# Designing a minibinder against a DUF4269 protein

The target was a DUF4269 domain-containing protein from Alphaproteobacteria, possibly a single domain of a longer chain. Its site combined helices and neighbouring loops, with acidic residues bordering a nonpolar patch.

Target sequence: MKPCYKDVIETLGLLRHLATFNPIVIGTPPLGIATESSDIDIVCSTPDLARFNDVAVRAFGHRDSFSLRAAEHLHDPAVIASFSAMGWEIELFCQRRATEDQWGVRHFRIEDRLLTLGPHLREQVVRLKRDGVKTEAAFARVLALPGDPYEALLALEDLADDELRTMIEAARMPRGARP

Starting binder, 70 residues: MESRRRQLKLQIIVLAIMMRNYAQYAREAEEEAGGDDEDNEEFRYYVEKAEEARNLFGERVAELLEELLQ

Folding the sequences together gives this model.
């Protein structure tokens, strides 16, 4: 049995070590939709990715399964530090753009907003995640969002809370689509 | 029926936003490459996504019109 994600963050000093990188904890644990396989995810920002590498190695390089890799998605460079500690898989993700503008944080914020407006969504999303559905796809399926889940969820950022409530309620009402 | 129409309207709005976003991402990808690389994978990806969203948009509009005409 592993400790709460908050206790892990505190014990390892994750936010303290990353303080100069504007860290934001994201992912399923702070959303309240974690499963047993969930990770701890922290998003960071710096204009100097090499500095992030140096700090990650110094602070966490001794941890089990520590790895540091460069990533690039659609020409947006990133650095990912990963390791295991206290029963958790921990991932630190860093890019040059401001943390608030990174897709991981944007998804986290819209997902949190949806769960705040429609708390019943939590159980529905967790059920799909236990069946192997990824978090964003689970939200999109529950809300009947069109197209690609990652981009459809980002489109919801432009909607007012009343519009989101309408969408949440429409997905809740049975019309022979309750399987 | 009221709920289905409302759902269709919201999906149409989401698709319109997605089309706008994909067009924006495609322009950014073109600017990053200087507009001279035919093999700009990112540009082509977002153009394809915009076309997909447009097709879905058209389908949802057709469904809404059928609902309104019943």
């Amino acid at each position: 049995m592993k400790p709460c994600y908050k206790d892990v963050i505190e014990t390892l000093g994750l936010l303290r070590h990353l303080a100069t990188f504007n860290p934001i904890v994201i992912g399923t644990p702070p959303l309240g939709i974690a499963t047993e396989s969930s990770d701890i995810d922290i998003v960071c920002s710096t204009p100097d990715l090499a500095r992030f590498n140096d700090v990650a190695v110094r602070a966490f390089g001794h941890r089990d399964s520590f790895s540091l890799r460069a990533a690039e998605h659609l020409h947006d460079p990133a650095v990912i530090a990963s390791f295991s500690a206290m029963g958790w898989e921990i991932e630190l993700f860093c890019q040059r753009r401001a943390t608030e503008d990174q897709w991981g944080v944007r998804h986290f914020r819209i997902e949190d907003r949806l769960l705040t407006l429609g708390p019943h969504l939590r159980e529905q999303v967790v059920r799909l995640k236990r069946d192997g559905v990824k978090t964003e796809a689970a939200f999109a399926r529950v809300l009947a969002l069109p197209g690609d889940p990652y981009e459809a969820l980002l489109a919801l950022e432009d909607l007012a809370d009343d519009e989101l409530r309408t969408m949440i309620e429409a997905a809740r009402m049975p019309r022979g689509a309750r399987p | 029926m009221e709920s289905r129409r409302r759902q269709l309207k919201l999906q149409i709005i989401v698709l319109a936003i997605m089309m706008r976003n994909y067009a924006q991402y495609a322009r950014e990808a073109e600017e990053e490459a200087g507009g001279d690389d035919e093999d700009n994978e990112e540009f082509r990806y977002y153009v394809e996504k915009a076309e997909e969203a447009r097709n879905l948009f058209g389908e949802r509009v057709a469904e809404l019109l059928e609902e309104l005409l019943q």

The binder's first helix made most of the starting interface, reaching from target T166 and M167, past the loop around P146, to E151 and W103. Its second helix met target L74 and H75. All structures and binding effects described here were computed rather than measured.

Each step changed the parent, meaning the best design up to that point, and was judged against it. All changes were in the binder.

## The P146 loop and the flanks of the site

Step 1 tried Q11V+I13G+L15D+Y22E, which greatly weakened predicted affinity for the target. In the parent, Q11 had hydrogen-bonded to the backbone of target A144, Q11 and L15 had rested against target P146, and Y22 had lain on target E151. The variant could not be placed reliably, so its contacts were unknown. Plausible costs included losing the hydrogen-bonding amide, putting acids beside a proline and a glutamate, and loosening the helix with glycine. The parent was kept.

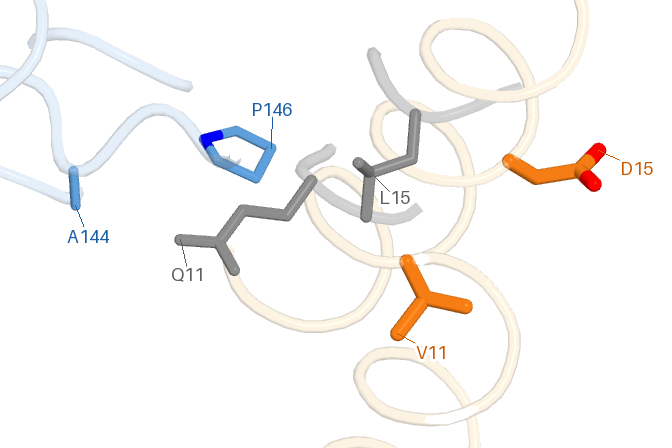
L15D and Q11V near target A144 and P146, with the variant laid onto the parent's pose; old side chains are gray, new ones orange and target residues blue. These views use one predicted model apiece and draw its polar contacts as dashes; the text counts only contacts that most of the models share.

In step 2, predicted affinity for the L10N+R20A+Y45I+Y46S variant went down. Binder L10 had covered target T166 and M167, while R20 had formed a salt bridge with target D158. The variant adopted a different pose, with N10 hydrogen-bonded to the backbone of target E151 and S46 against target M173. Removing both a nonpolar anchor and a charge pair may have undermined the original placement. The starting design remained the parent.

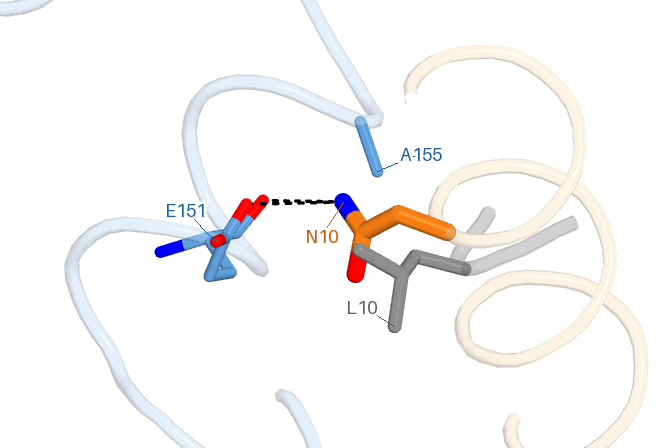
L10N near target E151 and A155, with the old binder laid onto the new pose.

## The nonpolar patch and the E151 edge

Step 3 made Q7V+V14I, and modelled affinity improved. Binder V14 had leaned on target P146, whereas I14 also reached A152, L156 and L159. Position 7 only grazed the target before and after. Binder L10 gained contact with target E163, and R6 lost its packing against target T166. Isoleucine's extra carbon probably filled the nonpolar patch better, although the two changes were not tested separately. This variant became the parent.

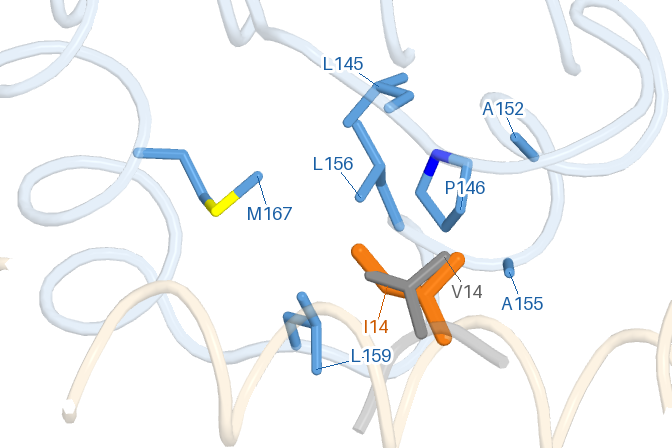
V14I among target P146, A152, L156, L159 and their neighbours.

In step 4, L15F+Y22Q+Y25M+E42P sharply lowered predicted binding. The parent's Y25 had contacted target L74, W103 and E151, with a hydrogen bond to E151, but M25 merely brushed L74 and H75. Binder F15 still met target P146 and Q22 hydrogen-bonded to target E151, yet Q11 and I14 lost their packing against P146. Loss of the tyrosine at 25 and a proline within the second helix were both plausible causes. The changes were dropped.

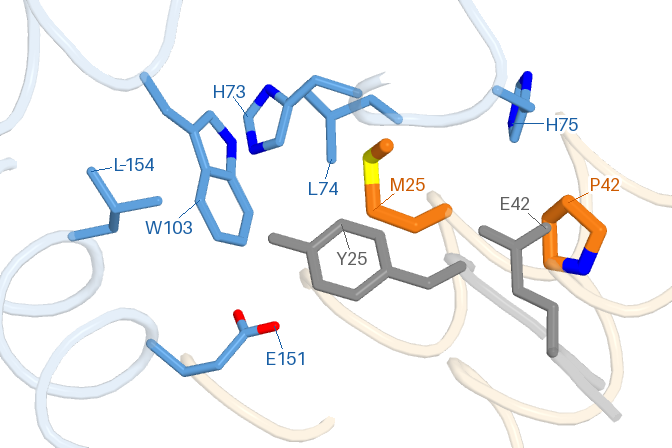
Y25M and E42P with target L74, H75, W103 and E151.

The step 5 mutant, I14V+L15F+Y22F+E42A, was expected to bind less avidly than the parent. Returning to valine left only glancing contacts where I14 had fitted closely. Binder F15 stayed on target P146 and F22 lay against target D148 and E151, while M18 lost target G147. The result was consistent with valine underfilling the patch, though the accompanying changes could also have contributed. The parent stayed.

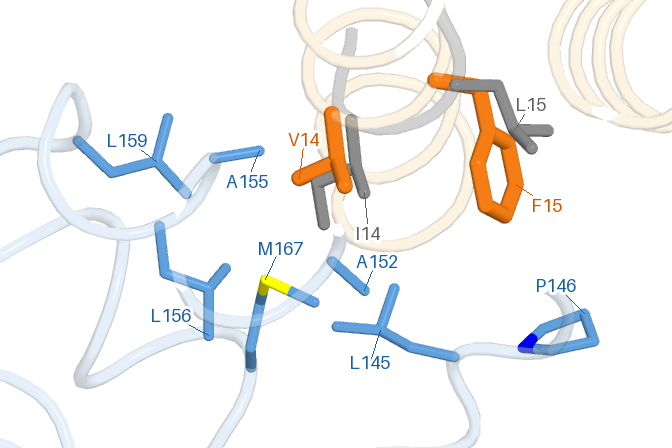
I14V and L15F with target P146, A152, L156 and L159.

## The rim from E163 to H75

Step 6 introduced M1S+I13K+E28R+E42L, which improved predicted affinity for the target. Binder I13 had scarcely reached target L159, whereas K13 lay along it and formed a salt bridge with target E163. Lysine suits such a boundary because its hydrocarbon stem ends in a positive charge.

Binder S1 made no lasting contact, L42 only skimmed target H75, and R28 came near target R97, a potentially repulsive pairing. K13 therefore offered the clearest explanation, but its effect was not isolated. All four changes were carried forward in the new parent.

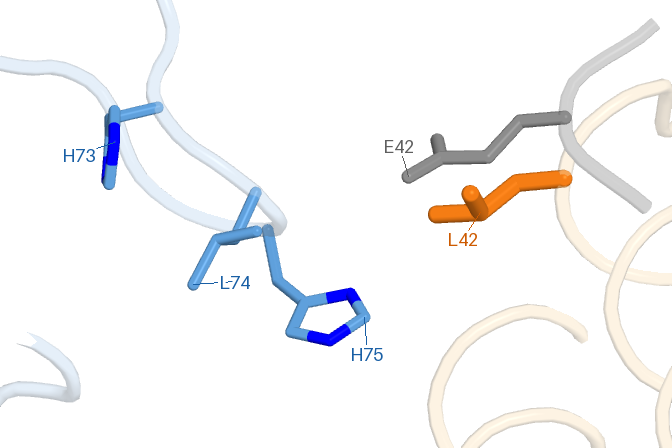
E42L beside target H73, L74 and H75.

In step 7, computed affinity for the R6F+L10V+R20Q+Y22N variant fell. Binder Q20 lost the salt bridge to target D158, and F6 made less contact with target T166 than arginine had. V10 kept leucine's partners. Binder N22 gained a hydrogen bond to target E151, but Y25 lost its hold on that residue. As in step 2, removal of R20 accompanied a decline, suggesting that its charge mattered. None of these changes was kept.

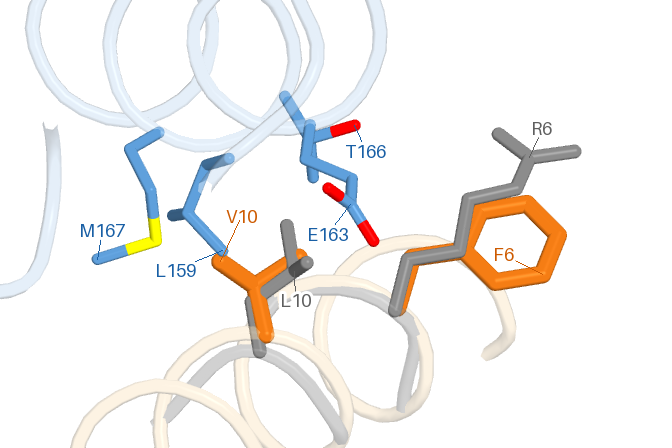
L10V and R6F near target L159, E163, T166 and M167.

## The centre of the site

Step 8 made I14L+L15F+Y46L+L56F, and modelled affinity declined steeply. Binder L14 contacted target P146, A155 and L156, but gave up isoleucine's packing against A152, L159 and M167. Binder F56 reached target P146 while F15 and Q11 lost it, and L46 could not replace the hydrogen bond from Y46 to target H75. Since leucine and isoleucine are the same size, branching may have mattered at position 14, alongside these other losses. The step 6 design remained the parent.

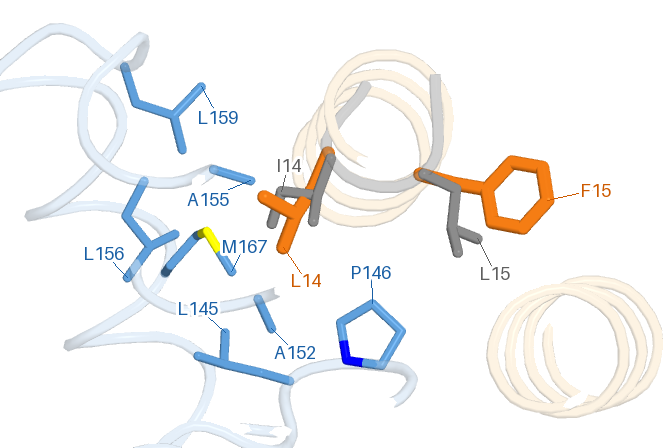
I14L and L15F with target P146, A152, A155, L156, L159 and M167.

## The binder's outer surface and the T166 edge

In step 9, A33G+G35D kept predicted binding about steady. These positions, at the end of the binder's first helix and in the following loop, had no lasting target contact before or after, which probably explained the tolerance. The parent was retained.

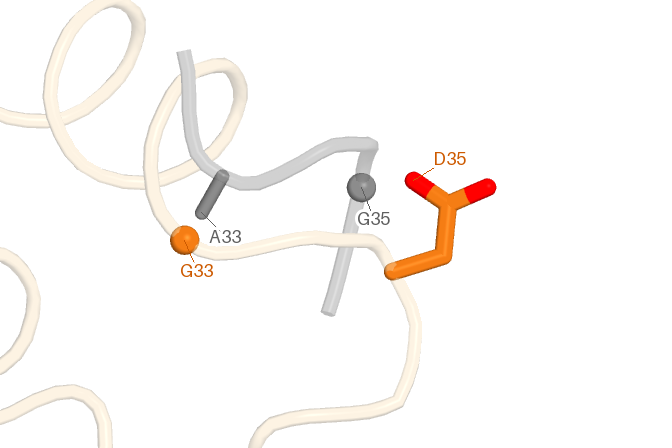
A33G and G35D, with no target residue close enough to be drawn.

The step 10 mutant, S3L+R6E, was expected to bind about as well as the parent. Unlike serine, binder L3 reached target E169 and A170, while E6 retained only a light touch on target T166. Either these effects offset each other or neither mattered much. The pair was not adopted.

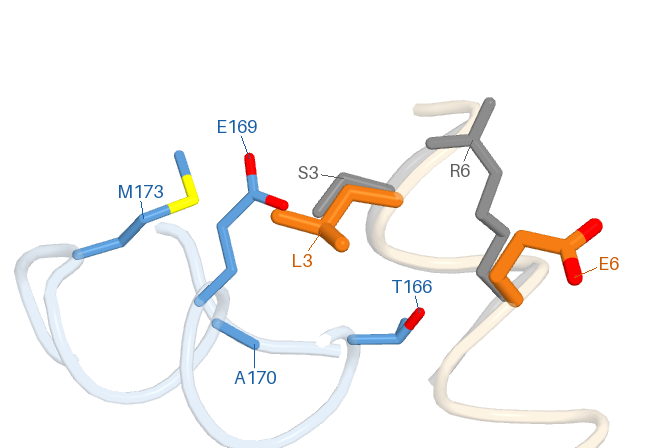
S3L and R6E near target T166, E169, A170 and M173.

Step 11 tried S3L+R5K, which left predicted affinity essentially as it was. Binder L3 lay against target E169, A170 and M173, position 5 stayed out of contact, and R6 gained a hydrogen bond to target T166. Even with R6 present, the added contacts brought no clear benefit, suggesting that this edge contributed little. The parent was unchanged.

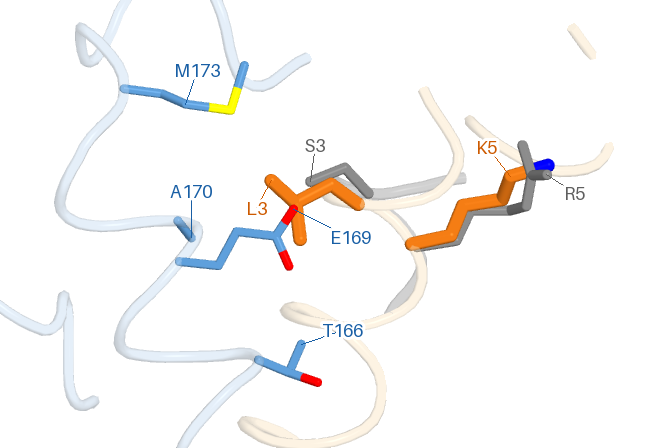
S3L and R5K near target T166, E169, A170 and M173.

## The surface around L156 and M167

In step 12, predicted affinity for the L10Y+I14Y variant dropped sharply. Binder Y10 kept target E163 and T166 but lost M167. Y14 still met the nonpolar patch and hydrogen-bonded to the backbone of target A152. However, binder positions 11, 14 and 15 all lost their packing against target P146, and the bond from Q11 to target A144 disappeared. The rings were probably too bulky to let the helix sit against that loop. Both changes were discarded.

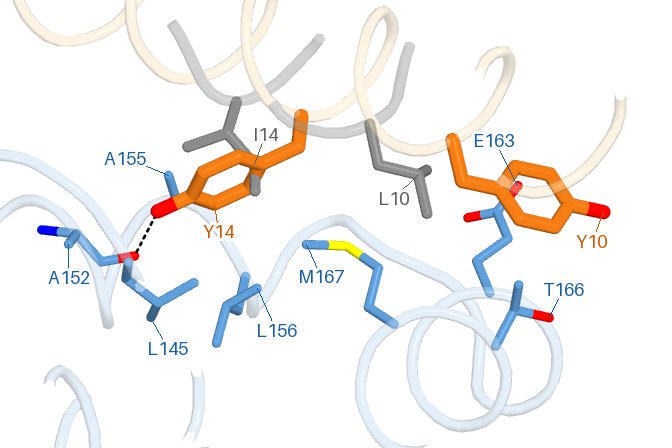
I14Y and L10Y among target L145, A152, L156, E163, T166 and M167.

## The T166 edge and the binder's second helix

Step 13 made R6E+R60T, and computed affinity held roughly steady. Binder E6 again loosened the contact with target T166, and T60 lost arginine's faint contact with target P146. Neither interaction appeared important, and the parent was kept.

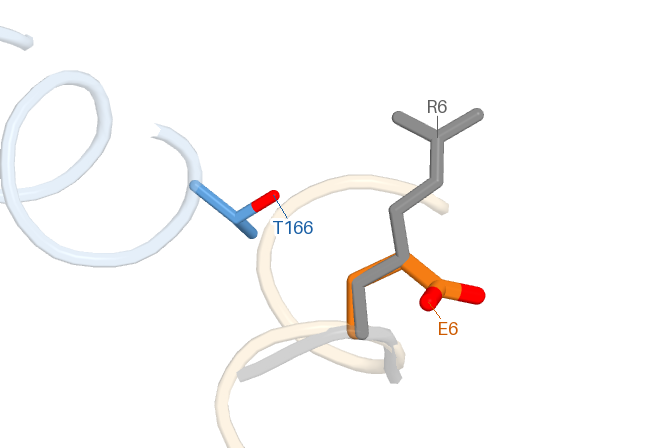
R6E beside target T166.

In step 14, R6E+L65E left modelled binding about level. Binder position 65 had no steady partner as either residue, and E6 only grazed target T166. Similar results with three different companion changes suggested that position 6 tolerated charge reversal. The variant was not carried forward.

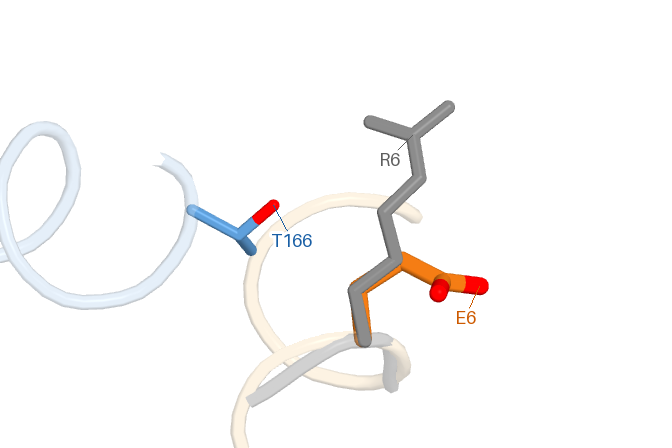
R6E and the neighbouring target residue T166.

## The middle of the binding helix

The step 15 mutant, L15Q+N21P, was expected to bind far less avidly than the parent. Binder Q15 still rested on target P146, but P21 lost asparagine's hydrogen bond to target E151. Binder Y25 also lost its bond to E151 and its contact with target W103, and K13 slipped off target L159, although Y22 gained a bond to E151. Proline lacks the backbone NH that a helix needs, so distortion could have explained these spreading losses. The parent stayed.

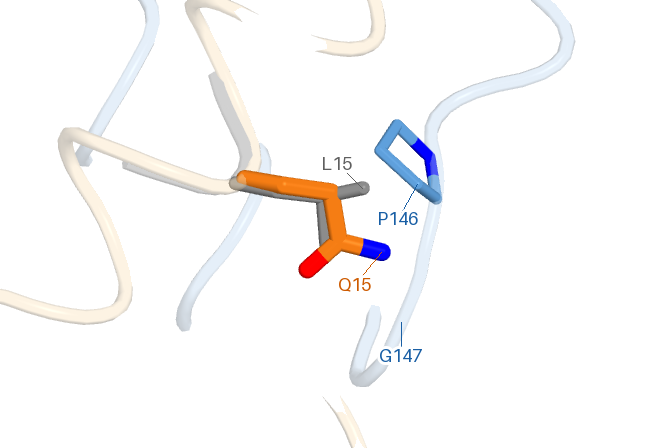
L15Q beside target P146 and G147.

Step 16 introduced I14V+I17R+M18W+R20H, which greatly weakened predicted affinity. In the parent, I14 had filled the nonpolar patch, I17 had met target A155 and D158, M18 had lain against target G147, E151 and A152, and R20 had paired with D158. No dependable pose emerged, so new contacts could not explain the result. Crowding by arginine and tryptophan, reduced packing at 14 and loss of the salt bridge were all possible. The changes were rejected.

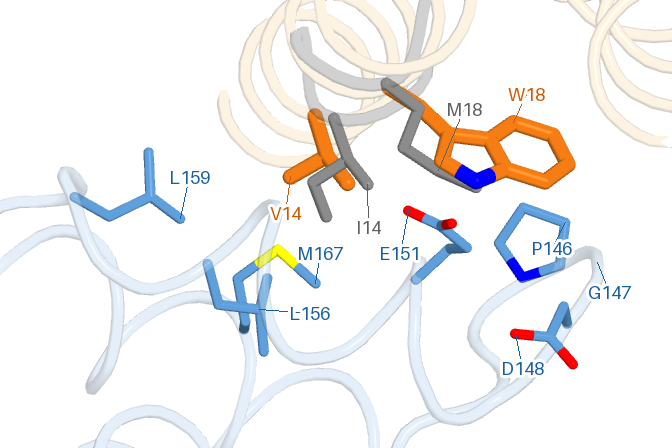
I14V and M18W with target P146, G147, E151, L156 and L159.

## What the predictions favored

The best design overall came from step 6 and carried M1S+Q7V+I13K+V14I+E28R+E42L. It was predicted to bind better than the start, with a confidently modelled interface.

Final binder: SESRRRVLKLQIKILAIMMRNYAQYARRAEEEAGGDDEDNELFRYYVEKAEEARNLFGERVAELLEELLQ

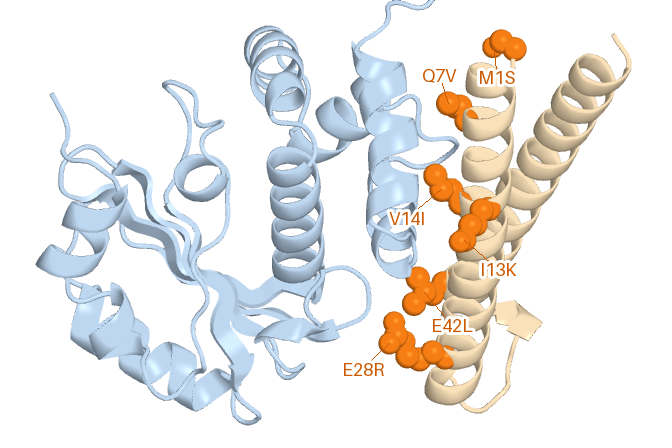
The final complex, with the target pale blue, the binder pale orange and side chains that differ from the start as orange spheres.

The predictions favored an unbroken first helix with a closely fitted nonpolar face, though changes always came in groups and individual preferences remained inferences. At the centre, binder I14 met target P146, A152, L156, L159 and M167, supported by the medium-sized nonpolar side chains of binder L10, L15, I17 and M18.

Around that core, the favored design matched the target's polar groups. Binder K13 and R20 supplied positive charges for target E163 and D158, and the amides of Q11 and N21 bonded to the target's A144 backbone and E151, respectively. Tyrosines combined packing with hydrogen bonding, binder Y25 at target W103 and E151, and binder Y46 at target H75.

The predictions disfavored variants with valine, leucine or tyrosine in place of I14, proline within either helix, acids facing target P146 and E151, or no arginine at position 20. Extra contacts from binder position 3 and the changes tried away from the interface in positions 5, 33, 35 and 65 offered no clear predicted gain.